# A minibinder for bacterial glucose-6-phosphate isomerase

The binder covers a patch of strands and loops on bacterial glucose-6-phosphate isomerase, with aliphatic and aromatic side chains in the middle and charged ones around the rim. All structures and binding outcomes here come from computation, with nothing measured at the bench.

Target sequence: MLGDALSKVSPAIRFLKEIKEVLVEKELSSPAELYYMYRDMHKIKDAERLAKHKLRYDVTVIRPGRLGNEFMKTAGHYHPGDFGELYEVLSGCAWCLLQRRNTGDERIIEDVILIKAKTGDKIVIPPRYGHILINIEKEHLVTSNWVSASFHSQYELYEKAQGAAYYIFEDSLGERFEANPYFKEVSRIRVALPAKEIKKFGLVSGAPMYSLLYKEAGKLDFLNNPLKYDYSDVFVFL

Starting binder, 77 residues: MSIKEILIELIKKLAKAFDSDPDELIKVFEKIKKKHSKSDLEKDRKIISAFVILIIGKQTGIDEKEVEEILKERFGL

Folding the sequences together gives this model.
Amino acid sequence: MLGDALSKVSPAIRFLKEIKEVLVEKELSSPAELYYMYRDMHKIKDAERLAKHKLRYDVTVIRPGRLGNEFMKTAGHYHPGDFGELYEVLSGCAWCLLQRRNTGDERIIEDVILIKAKTGDKIVIPPRYGHILINIEKEHLVTSNWVSASFHSQYELYEKAQGAAYYIFEDSLGERFEANPYFKEVSRIRVALPAKEIKKFGLVSGAPMYSLLYKEAGKLDFLNNPLKYDYSDVFVFL
Amino acid sequence: MSIKEILIELIKKLAKAFDSDPDELIKVFEKIKKKHSKSDLEKDRKIISAFVILIIGKQTGIDEKEVEEILKERFGL
């Protein structure tokens, strides 16, 4: 085994039949495969360092195309507690639709943020936000993420709601947003870009983030201790 | 063209682009992907996996020759 060999070279596959609960069009028969998830992908020699810091690095490839009239999208999830996530766009352009539910009533969405990211950008998912990734282009979207190794994603609220706070359709004039009627109240969409630099987390657009594991692993502490940090500066609102 | 031949061609072209501008690596991937995208989902997955290995190998500082060996071993080449 080479000292620099990679741990995960085959993906888990997200099939159409697994995601239909969150689609507007329930009767789709194609495409059969939506996105590919290379979970816990790292250099073999980094396994102990990852375990020590309780971190996981994943790669996700999201196919282009449509799910009926919707753009290709992920199933959507929240994290337990206050755990966040950090994405990097490795290739293509990503739309990330974030939502935060009211603590007393999950059918009230008190904040919705649409993050528009391009290759090189970093998206910090703040505590208590659920999210979906959306591929609005005709090329494959490739992302990586840092996440705490201490939890599993929770899909139940997106499945119960049959989708995110908004559905995003392609129409002749571009994109059309429609509030999901499952929710009693949904706030308007705030549109933002990822901040180009977030020094406290060691993030600079265009700079690869895997190397943070070696040089500045403490900059990823927010993934395991999210309430210690402020997130007001991770996005630039338009 | 067999899947094995496609993967060998992919490995050669992407290895040649490995030290180039990241945009060139992406363009090479998209050309190969478009050429084979209508044929077979299994073939498509293998092309995508080879690209992921190359991108992540580059991002993590794995040397070009070792990335090529990872690809050959992974796909039985």

The binder's third helix lies across the target's Tyr36, Tyr38, Val59 and Val61, flanked by its second and fourth helices. Each mutant is built on, and compared with, the baseline: the best design so far. Replacements are always in the binder.

## Arg45Gly and Gln59Asp

Together, Arg45Gly and Gln59Asp are predicted to be severely damaging. In the baseline's third helix, Arg45 rests on target Ile13 and Tyr36 and forms a salt bridge with target Glu33, while Gln59 meets target Pro208. The mutant cannot be placed reliably. Glycine removes the packing and may loosen the helix, but either replacement could be responsible.

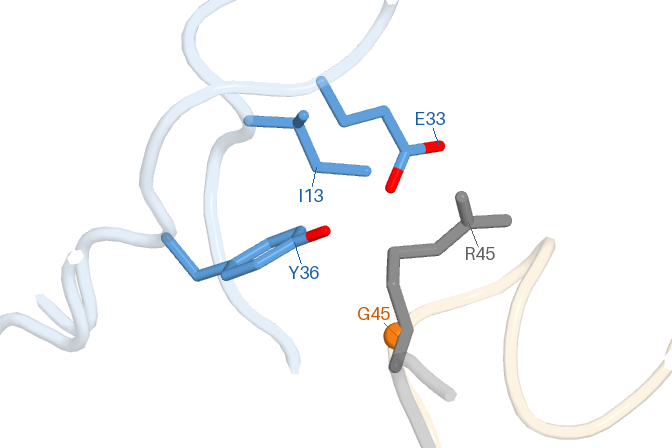
Arg45Gly beside target Ile13, Glu33 and Tyr36, with the old side chain gray, the new one orange and target residues blue. Here and below, any dashes link polar atoms that lie close in one sampled model; the description keeps to bonds found in a majority of the models.

## Glu66Met

With Glu66Met, computed binding goes down sharply. This fourth-helix position trades target Leu2 for target Met1, and the salt bridge from binder Asp44 to target Arg63 disappears, as does binder Phe51's contact with target Val142. These distant losses suggest a subtly different fit.

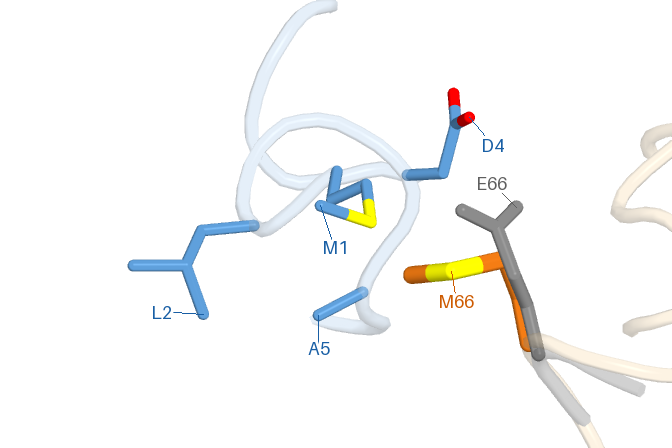
Glu66Met with target Met1, Leu2, Asp4 and Ala5.

## Phe51Met

Phe51Met is predicted to be tolerated. Methionine keeps the third helix's contact with target Val142 and also reaches target Val61, so an aromatic ring appears unnecessary. The baseline keeps Phe51.

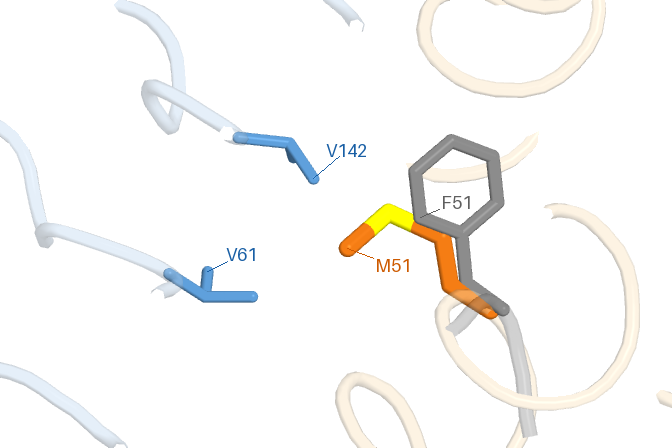
Phe51Met with target Val61 and Val142.

## Ile55Met and Ile62Gln

The pair Ile55Met and Ile62Gln is predicted to weaken binding greatly. Ile55 normally meets target Leu90, and Ile62, in a loop, lies against target Leu6 and Lys43. No dependable binding mode emerges for the mutant. Polar glutamine may suit the leucine poorly, though its effect is not isolated.

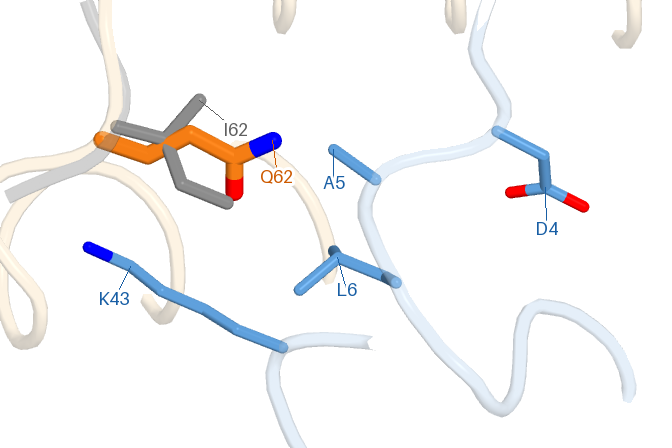
Ile62Gln with target Asp4, Ala5, Leu6 and Lys43.

## Gly57Asn

Gly57Asn is predicted to be very harmful. Gly57, in the third helix, only grazes target Leu6, and the mutant's placement is uncertain. There may be no room for a side chain of this size.

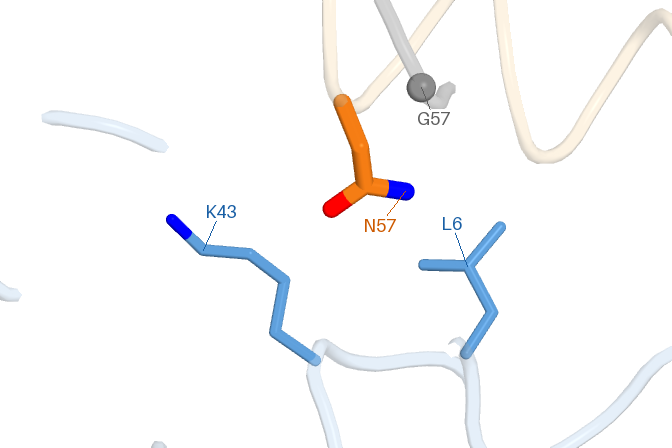
Gly57Asn, overlaid on the earlier design's pose, with target Leu6 and Lys43.

## Glu69Lys and Arg74Tyr

Glu69Lys with Arg74Tyr is predicted to be harmless, and the baseline stands. In the fourth helix, position 69 merely brushes the start of the target chain either way. Tyr74, like arginine, touches target Val9 and hydrogen-bonds to its backbone, an interaction that needs no positive charge.

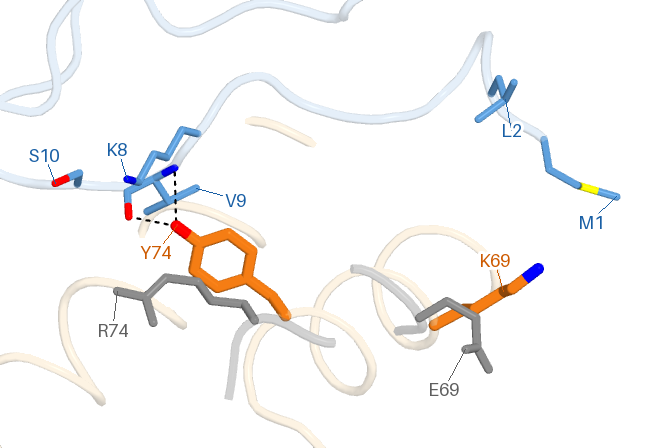
Arg74Tyr and Glu69Lys with target Met1, Leu2, Lys8, Val9 and Ser10.

## Ser49His

Ser49His is predicted to diminish binding. From the third helix, serine makes both a side-chain and a backbone hydrogen bond to target Tyr38. Histidine reaches target Pro11 but loses the backbone bond, perhaps because its ring holds the helix away.

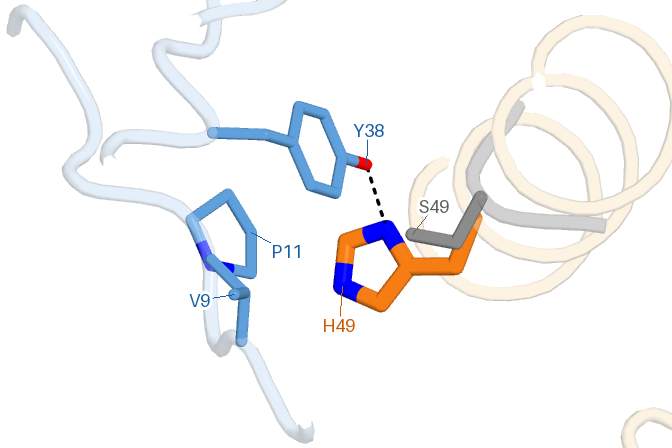
Ser49His with target Val9, Pro11 and Tyr38.

## Ser49Thr and Ile62Tyr

Combining Ser49Thr and Ile62Tyr is predicted to boost binding, and this mutant becomes the baseline. Threonine, still small and hydroxyl-bearing, preserves both bonds to target Tyr38. Tyr62 keeps isoleucine's packing against target Leu6 and Lys43 and adds a hydrogen bond to target Asp4. Either could supply the gain.

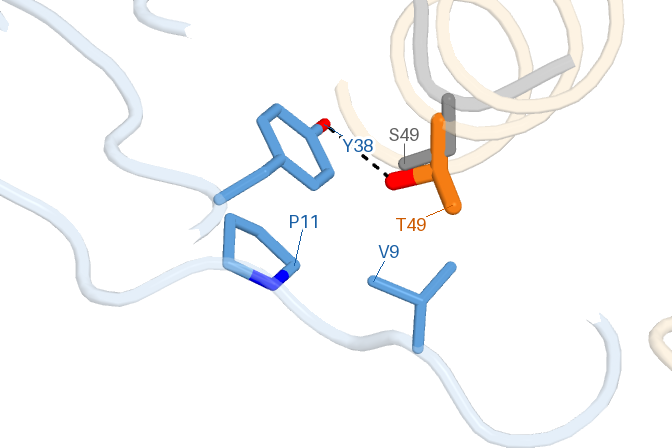
Ser49Thr with target Val9, Pro11 and Tyr38.

## Glu30Val and Leu41Met

Computed binding falls steeply with Glu30Val and Leu41Met. In this baseline's second helix, Glu30 lies against target Glu139 and hydrogen-bonds to target His140. Valine cannot make those side-chain bonds and loses touch. Met41, in the third helix, keeps leucine's contact with target Glu33 and adds target Arg63, while the whole binder shifts.

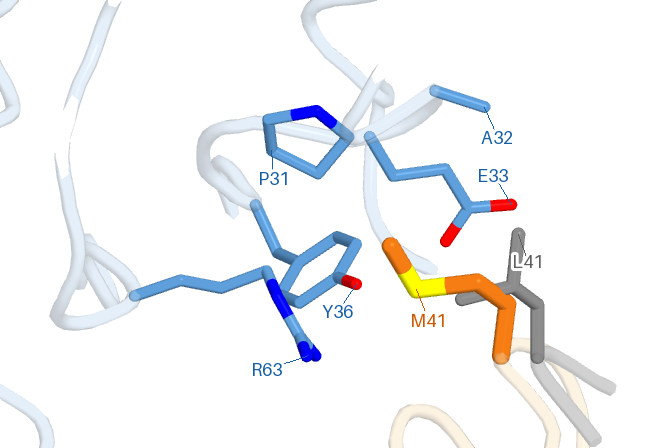
Leu41Met with target Pro31, Ala32, Glu33, Tyr36 and Arg63.

## Glu30Tyr and Lys33Glu

Glu30Tyr plus Lys33Glu is predicted to be highly damaging. Binder Lys33 sits on target His140, near the like-charged target Arg63, so reversing its charge might seem attractive. Yet neither new side chain holds a contact, and the first helix meets target Glu139 and His140 instead.

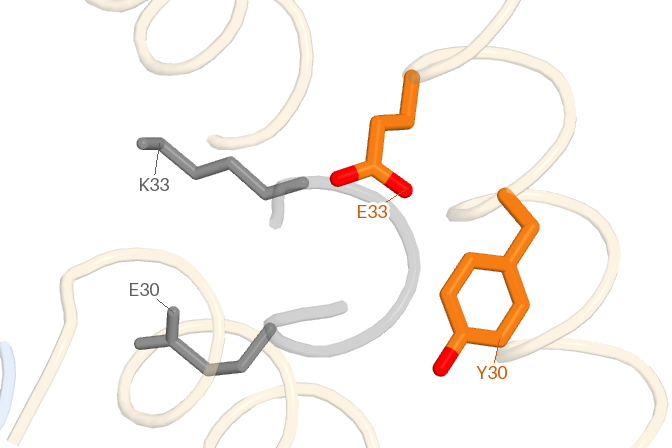
Glu30Tyr and Lys33Glu, with the old binder overlaid on the new pose and no target residue near enough to draw.

## Lys33Ser and Ile53Gln

Lys33Ser and Ile53Gln are predicted to diminish binding drastically. Short serine loses target His140, and the binder moves. Gln53 still touches target Val9 from the third helix, but offers a polar amide where isoleucine offered hydrocarbon. Both are plausible costs.

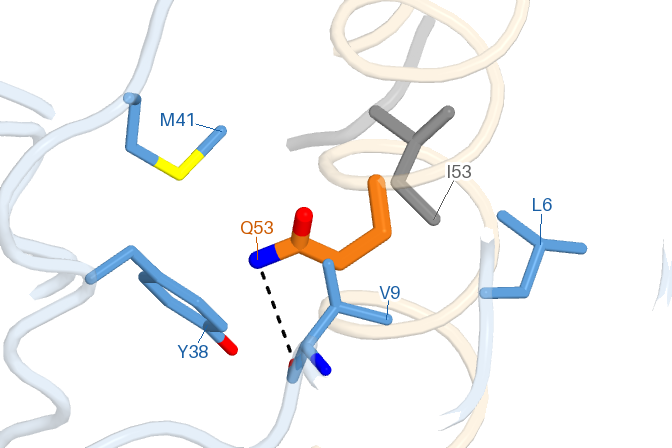
Ile53Gln with target Leu6, Val9, Tyr38 and Met41.

## Ile55Leu

Ile55Leu leaves computed binding essentially level and is not kept. Leucine settles against target Leu90, which isoleucine only skims in this baseline, but the closer hydrophobic contact brings no evident gain.

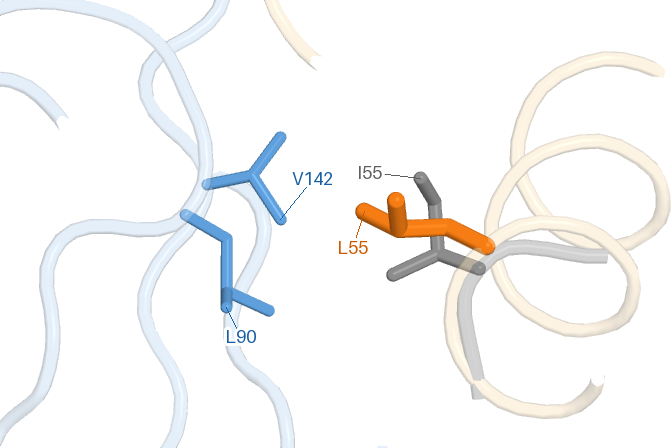
Ile55Leu with target Leu90 and Val142.

## Ile26Gln

Ile26Gln is predicted to strengthen binding and enters the baseline. Isoleucine, in the second helix, simply leans on target Ser91. Glutamine hydrogen-bonds to that serine and to the backbones of target Gly92 and His140. An amide, both donor and acceptor, probably suits this polar edge better.

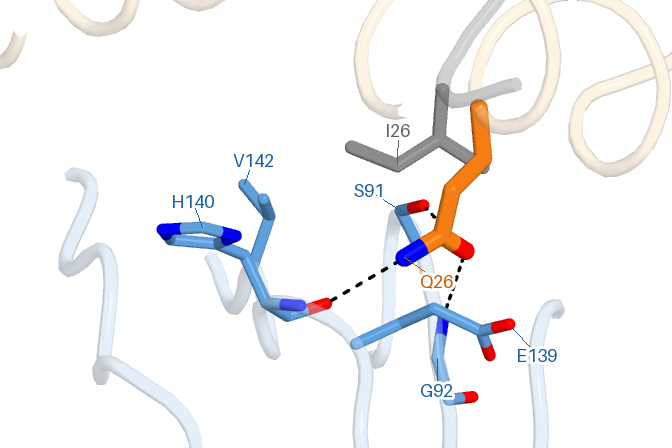
Ile26Gln with target Ser91, Gly92, Glu139, His140 and Val142.

## Arg45Ile

Arg45Ile is predicted to be tolerated, though the baseline retains arginine. Isoleucine gives up the salt bridge to target Glu33, keeps target Ile13 and adds target Pro11. Hydrophobic packing may make up for the missing charge pair.

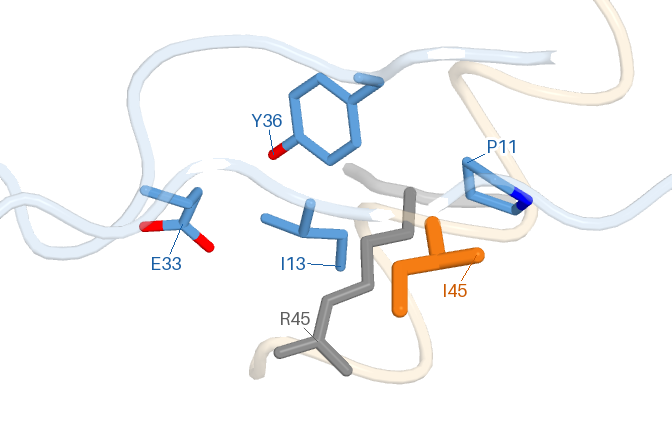
Arg45Ile with target Pro11, Ile13, Glu33 and Tyr36.

## Asp44Gln and Arg74Gln

Asp44Gln with Arg74Gln is predicted to be advantageous, and both carry forward. Gln44, in the third helix, exchanges a salt bridge to target Arg63 for a hydrogen bond. Gln74 keeps the bond to the backbone of target Val9 but drops arginine's contacts with target Ser7, Lys8 and Ser10. These local changes do not obviously explain the gain. Elsewhere, binder Glu9 engages target Glu139 and His140, while binder Gln26 loses its bonds to target Ser91 and His140.

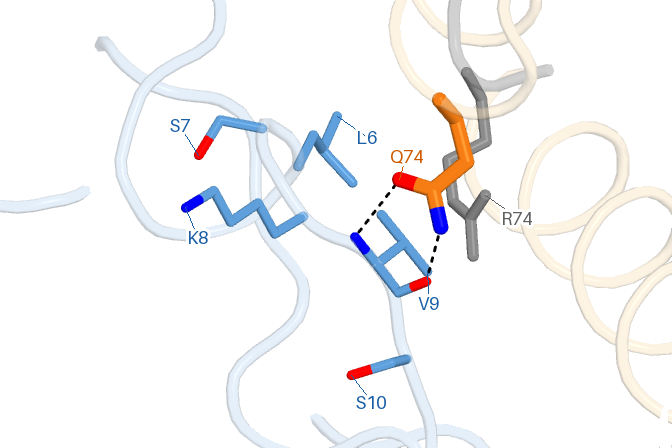
Arg74Gln with target Leu6, Ser7, Lys8, Val9 and Ser10.

## Met1Tyr and Arg45Lys

With Met1Tyr and Arg45Lys, computed binding drops a long way. Tyrosine loses the terminal methionine's contact with target Pro64. Lys45 touches target Pro11 and Ile13 but, despite its charge, makes no salt bridge to target Glu33. Isoleucine also lacks that bridge and is tolerated, so its loss alone is an unlikely explanation.

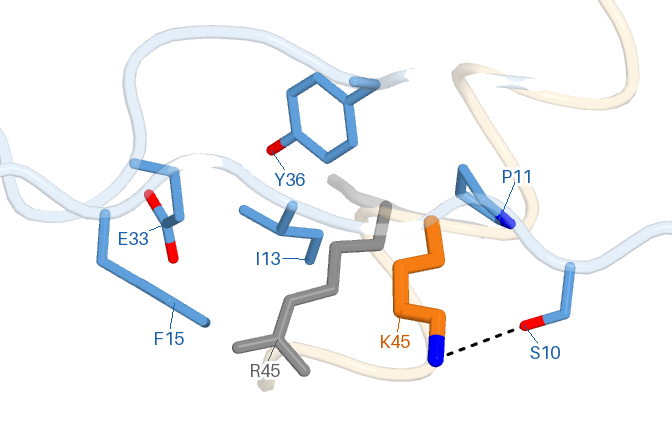
Arg45Lys with target Ser10, Pro11, Ile13, Phe15, Glu33 and Tyr36.

## Glu9Gln and Tyr62His

Glu9Gln and Tyr62His are jointly predicted to be harmful. Gln9, in the first helix, removes a like-charge pairing with target Glu139, keeps the bonds to target His140 and adds one to the backbone of target Lys138. His62 bonds to the backbone of target Asp4 but loses target Leu6. That lost hydrophobic packing is the likelier cost, although untested alone.

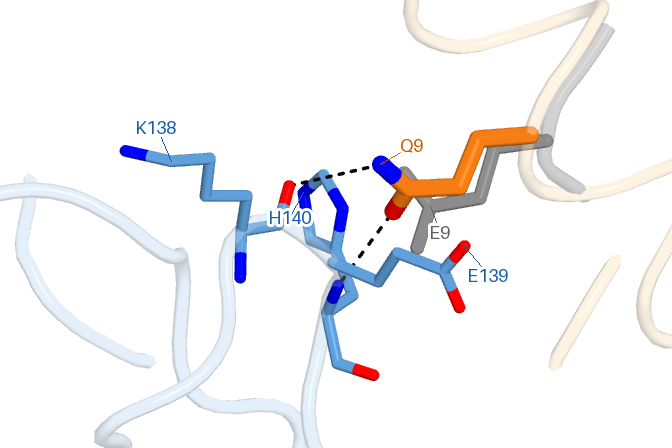
Glu9Gln with target Lys138, Glu139 and His140.

## Lys16Glu and Glu30Tyr

Lys16Glu with Glu30Tyr is predicted to be harmless, and neither is adopted. These first- and second-helix positions have no lasting target contact before or after. Glu30Tyr accompanies a large predicted loss in the earlier baseline, where Glu30 bonds to target His140, so its effect may depend on which helix faces that residue.

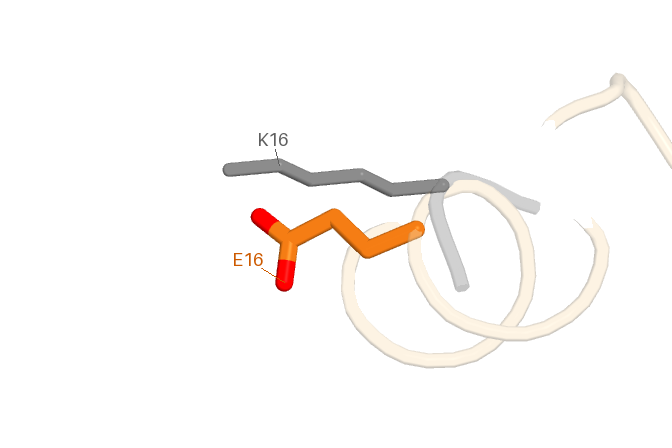
Lys16Glu, with no target residue near enough to draw.

## The resulting design

The best design carries Ile26Gln, Asp44Gln, Ser49Thr, Ile62Tyr and Arg74Gln. It is predicted to bind far better than the starting binder, with a confidently modelled interface.

Final sequence: MSIKEILIELIKKLAKAFDSDPDELQKVFEKIKKKHSKSDLEKQRKIITAFVILIIGKQTGYDEKEVEEILKEQFGL

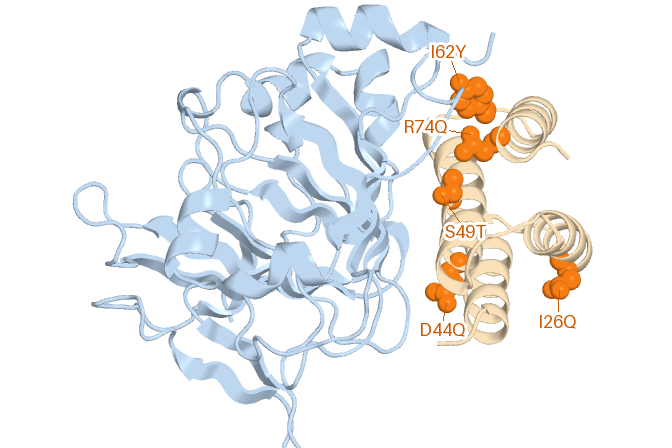
The final complex, with the target pale blue, the binder pale orange and side chains that differ from the start as orange spheres.

## What this target wants from a binder

The predictions favor a hydrophobic third helix, with binder Ile48, Phe51, Val52, Ile53 and Ile56 covering target Val9, Tyr36, Tyr38, Met41, Val59, Val61 and Val142. Methionine at binder position 51 and leucine at 55 also fit. Position 49 appears to need a small hydroxyl side chain bonding to target Tyr38. Binder Thr60 and a large, largely nonpolar residue at 62 hold target Lys43, the latter also covering target Leu6.

At the rim, the predictions favor hydrogen bonding: glutamine at binder position 44 for target Arg63, and a donor at 74 for the backbone of target Val9. The edge formed by target Ser91, Glu139 and His140 suits polar partners, first Gln26 and finally Glu9 and Lys13 of the binder. Position 45 accepts arginine or isoleucine against target Ile13.

The single replacements to avoid, by these predictions, are Ser49His, Gly57Asn and Glu66Met. Glycine or lysine at binder position 45, glutamine at 53, and glutamine or histidine at 62 are also suspect, as is changing position 30 or 33 while it touches target His140, but this evidence comes only from paired replacements.